Researcher: The target is a CRM domain-containing protein from Verrucomicrobiota: MTLSGKDRGKIKSVLKTRKVDLKLGKKGLSSNFLDEAKKVISVDKMIKVSLDADKRKRKEQTQAFAQTLGLSHISTVGRTASFCQVDEF

The starting nanobody, numbered sequentially along its chain, is: EVQLVESGGGLVEAGGSLRLSCVASGLIFSLMSTAWFRQVPGQEREFVSHISAGGVETYYADSVKGRFTISRDNAKNAMYLQMNELKPDDTAVYYCAAVYGEPRRYSGPRSYEFWGQGTQVTVSS

Backbone model:
């Protein structure tokens, strides 16, 4: 099941007020970072992460993070990217 | 429109069992933490049980541990409370409650945004 535009809007509004769960460190998308992200996602089915200061790296990291963990990218504001997991059927 | 609807309440003798259901509509249920609260007239709502959106974390009030079991089925947009070994003190209106993500305090009613209308559970001695 994929997110509709209406569903994305609802999720985006919810994630707007969520605090950042994890902050990307110097090593980038390391196995440790991804394992911590999996823990957050297993509980909440959503996650907000702070990514690299460099815009180009952030775009790459956003795509890699979503693809690696099977998440839907919802929004990016500044350095912060928000994701959810809704396709579990 | 967001709705939570409880069912399964009723009259039962002490020592008996009931299974409550809470069905959600107008919500993305799989992204919500959910909980049961109960209320006796003239008292504040009391925490009963909580289950995370992913179903991997559960919490119970001490008064119900070992007797009640919370579960959920995200494919059916439903949460359940299996209540065994019921006591007269379990008599209350039971409410389901929900919030996106993780509540600030799972036992605090103010942490939940959406509420059902409640279902009456009455336990006779």

How does it sit?

Modeller: The structures and binding effects are all computed, not measured, and may be mistaken. The binder's CDR1 lays I28 against target D7 and I11, and L31 against I11, K45, M46 and C84. CDR2 gathers around target V43, with backbone hydrogen bonds from A53 and G54. In CDR3, Y100 rests on target V14, and E102 hydrogen-bonds through backbone to target D44.

Researcher: Would E57L help or hurt the interaction?

Modeller: Neither, really, by prediction. Glutamate and leucine both lean on target V43 from this CDR2 position, so its charge seems unimportant. The baseline, our best design so far, stays.

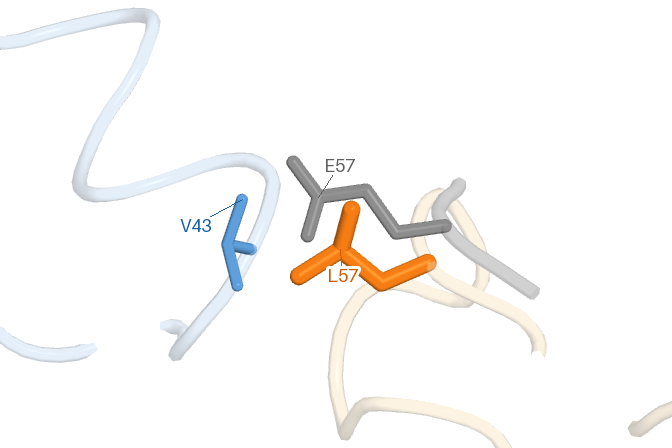
E57L beside target V43, with the old side chain gray, the new one orange and the target blue. Each close-up shows one of several predicted models, with close polar atoms joined by dashes; some don't hold up in repeat predictions, and the text doesn't count them.

Researcher: Would I regret ordering I28N, S52W and Y100M together?

Modeller: Probably; predicted binding gets far worse, with no reliable placement on the target. Asparagine is polar where I28 met target I11, tryptophan may crowd V43, and methionine removes the ring on V14. Any of them could be responsible.

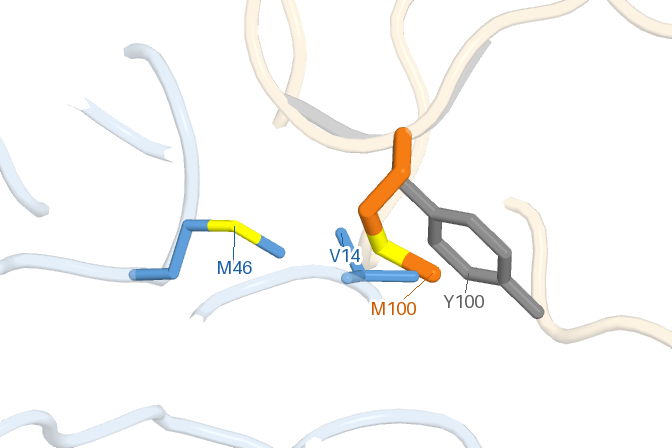
Y100M overlaid on the baseline pose, near target V14 and M46.

Researcher: Should I prioritize L31K with S52A?

Modeller: No; predicted binding falls steeply and the pose becomes uncertain. Lysine brings charge into a largely hydrophobic patch beside target K45, a plausible cause, though S52 also loses its hydroxyl next to V43.

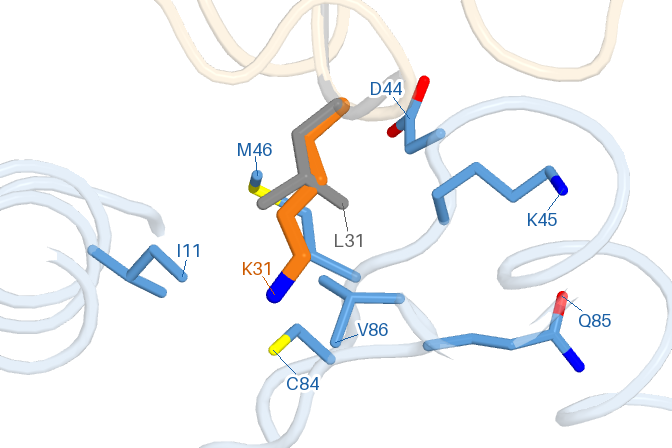
L31K overlaid on the baseline pose, among target I11, K45, M46 and C84.

Researcher: What do G26R, S30R and V56N do together?

Modeller: Decline, a large one, in a prediction that settles on no pose. In CDR1, G26 had no lasting contact and S30 only grazed target K45, which arginine might repel. Asparagine makes V56's contact with target S42 and V43 more polar. I can't separate these effects.

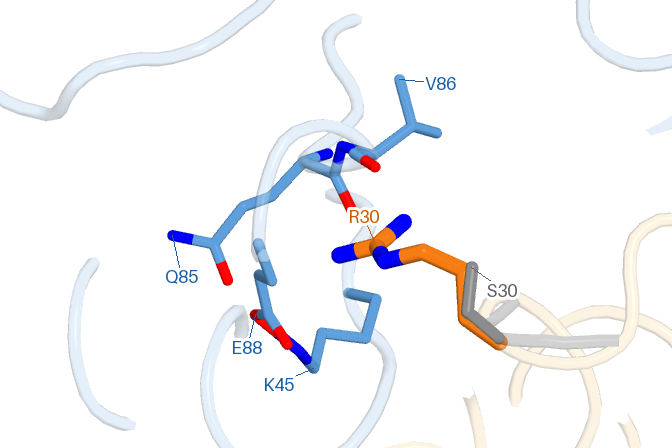
S30R overlaid on the baseline pose, near target K45, Q85, V86 and E88.

Researcher: Would G54D with G101T help or hurt?

Modeller: Hurt, badly, in the model, which leaves the docking unresolved. G54 bonded to target V43's backbone, while G101 in CDR3 skimmed R18, D44 and M46. Either site may lack room for a side chain.

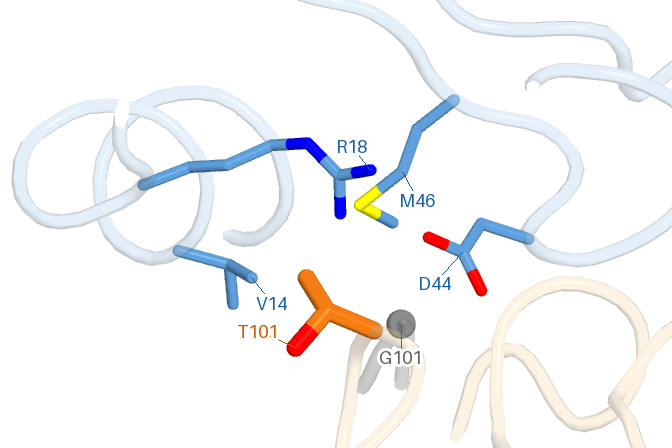
G101T overlaid on the baseline pose, near target V14, R18, D44 and M46.

Researcher: Is Y100P something I'd regret ordering?

Modeller: Probably; expected binding is far worse, and no convincing pose emerges. Proline removes the ring that lay on target V14 and restricts the CDR3 backbone, and either could matter.

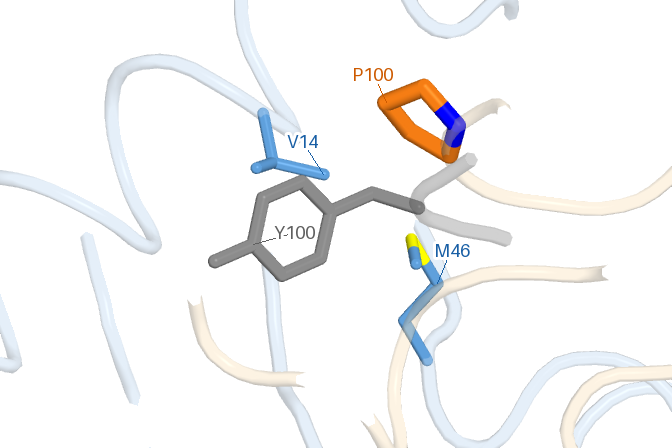
Y100P near target V14 and M46.

Researcher: Does G54Q deserve priority?

Modeller: No; predicted binding drops sharply, without a trustworthy pose. This swap stands alone, suggesting that the backbone pairing with target V43 relies on glycine's small size or unusual backbone freedom.

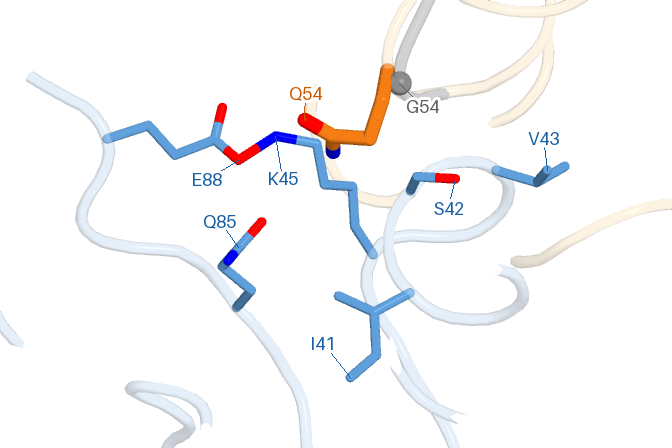
G54Q overlaid on the baseline pose, near target S42, V43 and K45.

Researcher: A verdict on E102P?

Modeller: Improvement, as predicted. Glutamate held a negative charge close to target D44. Proline gives up the backbone hydrogen bond but nestles against D44, and binder S52 gains a hydrogen bond to target V43's backbone. Relief of repulsion is a likely reason, perhaps with a stiffer loop. E102P joins the baseline.

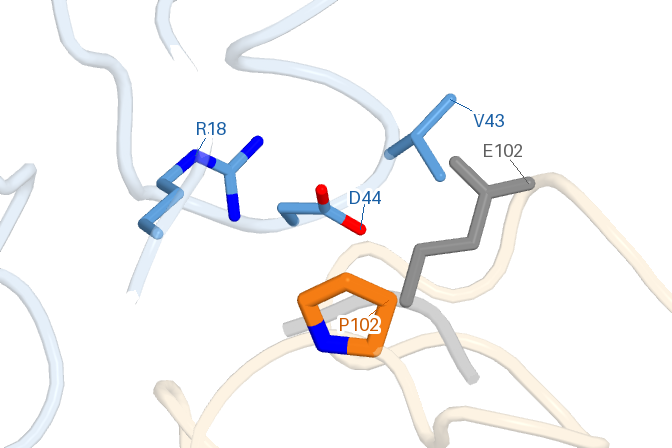
E102P near target R18, V43 and D44.

Researcher: Would R105D help or hurt?

Modeller: Neither; computed binding is about the same. This CDR3 position makes no stable contact with either charge, so the baseline keeps arginine.

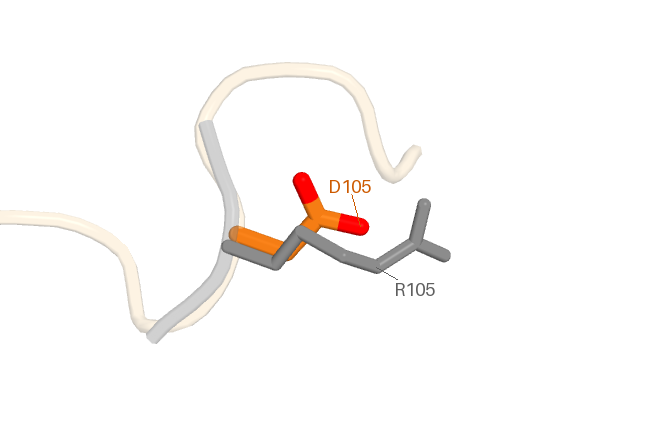
R105D, with no target residue near enough to show.

Researcher: Would I regret ordering S30E, S52Q and V56H together?

Modeller: Probably; modelled binding is far worse, with no dependable pose. S30 only brushed target K45, but S52 and V56 both touched V43. Larger replacements could crowd that spot and break the serine's hydrogen bond, though this round isolates no swap.

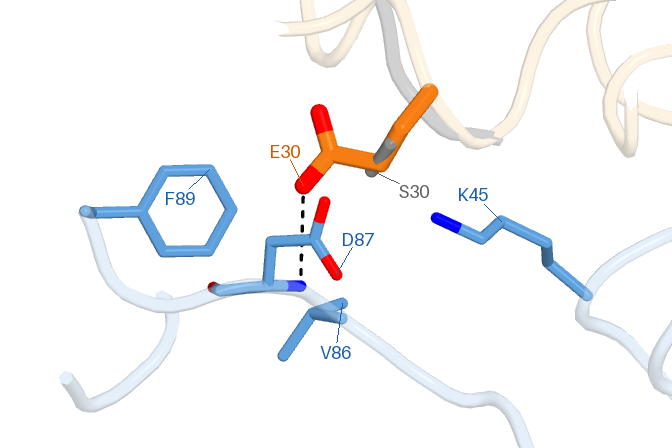
S30E near target K45, V86, D87 and F89.

Researcher: Should I prioritize I28V with R104K?

Modeller: Yes; predicted binding rises. I28 by now touched target M1, L3, D7 and I11, and the shorter valine keeps L3 and D7. Position 104 in CDR3 stays clear of the target, while framework N74 and A75 newly meet target F89. The binder may settle differently, but neither swap can take sole credit. Both enter the baseline.

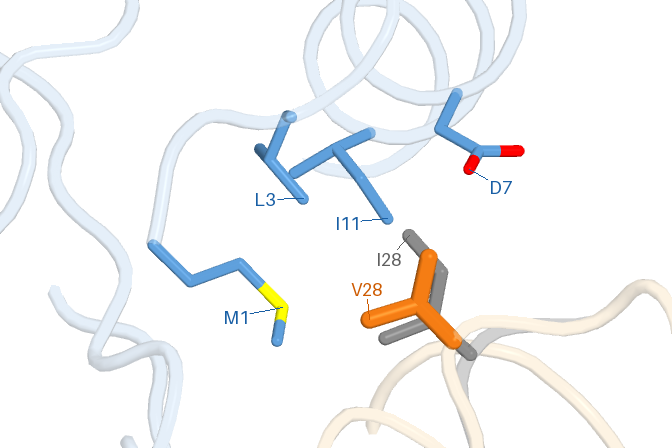
I28V near target M1, L3, D7 and I11.

Researcher: Sum up G101Q.

Modeller: Decline, according to the prediction. Glycine only skirted target V14 and M46, whereas glutamine presses on V14 and R18. The added contact doesn't pay, perhaps because the loop needs glycine's flexibility.

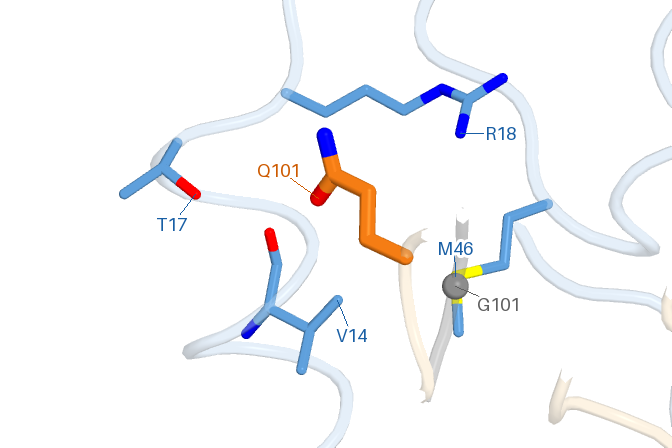
G101Q near target V14, T17, R18 and M46.

Researcher: Would L31F help or hurt?

Modeller: Hurt, the model says. Phenylalanine keeps leucine's contacts with target I11, K45 and C84 and adds M46 and Q85. However, binder A53 loses target K45, and N74 and A75 lose F89. The larger ring may prop the partners apart.

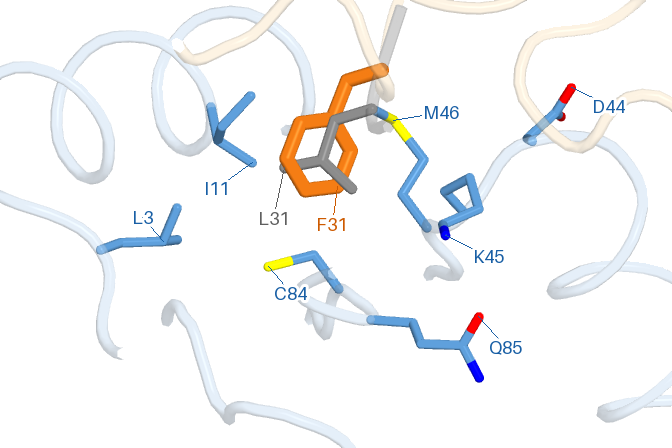
L31F among target I11, K45, M46, C84 and Q85.

Researcher: Would I regret ordering M32T, R110N and S111D together?

Modeller: No, predicted binding improves, and all of them join the baseline. Neither position 32 in CDR1 nor 110 and 111 in CDR3 hold on to the target before or after, so contacts don't explain the gain.

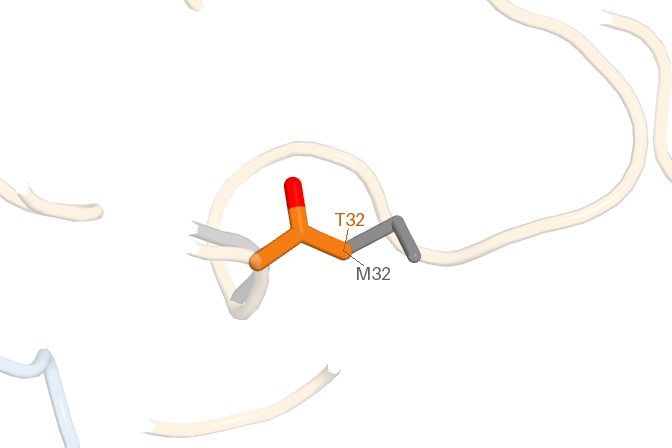
M32T, with no target residue close enough to draw.

Researcher: Should I prioritize A53G with P102V?

Modeller: No; expected binding falls. A53 bonded to target V43's backbone and lay against D44 and K45, all of which glycine merely grazes. Valine still touches D44, as proline did. The contacts point toward position 53, but losing proline's rigidity could contribute.

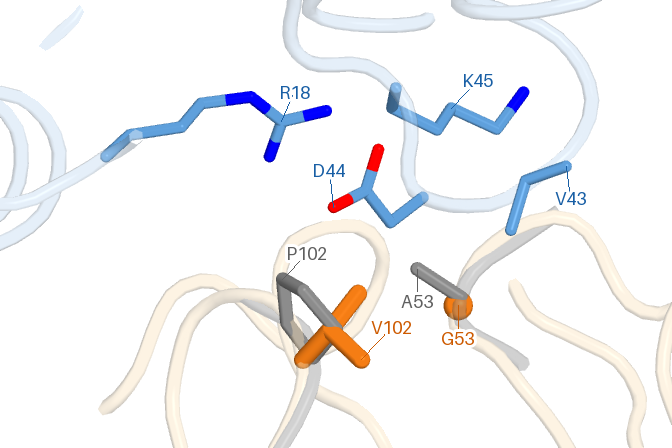
A53G and P102V near target R18, V43, D44 and K45.

Researcher: And G54S?

Modeller: Decline, and a large one by prediction. Serine keeps the backbone bond to target V43, adds a hydrogen bond to S42's backbone and touches V43 and K45. CDR1 gains contacts with target K10, I11 and M46. Yet binder S52 lets go of V43, and A53 loses its backbone bond there. Even a small side chain seems to disturb CDR2's fit.

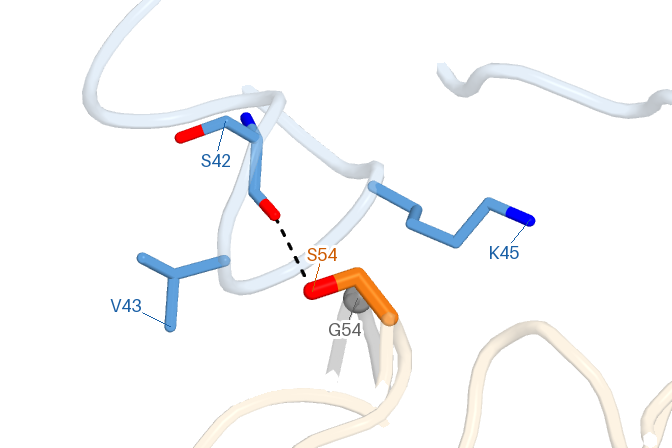
G54S near target S42, V43 and K45.

Researcher: Which design comes out best?

Modeller: The one carrying I28V, M32T, E102P, R104K, R110N and S111D: EVQLVESGGGLVEAGGSLRLSCVASGLVFSLTSTAWFRQVPGQEREFVSHISAGGVETYYADSVKGRFTISRDNAKNAMYLQMNELKPDDTAVYYCAAVYGPPKRYSGPNDYEFWGQGTQVTVSS

Its predicted binding is far better than the start's, and its modelled interface is confident.

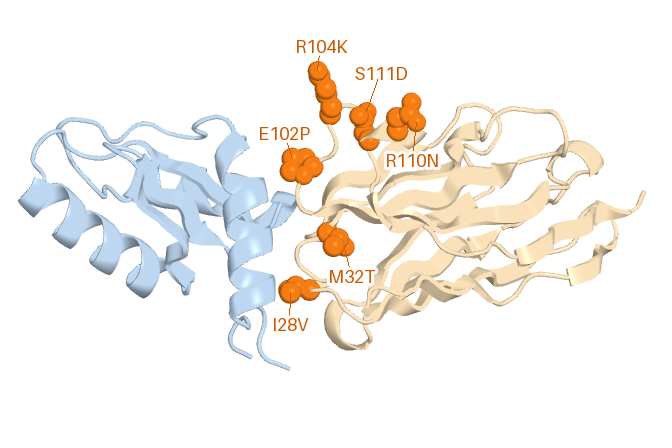
The final complex, with the target pale blue, the binder pale orange and changed side chains as orange spheres.

Researcher: So what does this target want from a binder?

Modeller: The predictions favor a compact CDR2 against target V43, with hydrogen bonds from S52, A53 and G54, and V56 and E57 alongside. They favor moderate aliphatic side chains in CDR1: V28 on target L3 and D7, and L31 on I11, K45 and C84. In CDR3, the favored arrangement has the Y100 ring across target K10, I11 and V14, glycine at 101, and uncharged proline at 102 beside target D44. Binder E113 also forms a salt bridge with target K10, and framework A75 touches F89, though neither position is varied.

They disfavor side chains at 54, glutamine at 101, proline at 100, a bulky ring at 31 and probably negative charge next to target D44. Extra contacts aren't a gain in themselves, especially when they cost the neighbours theirs.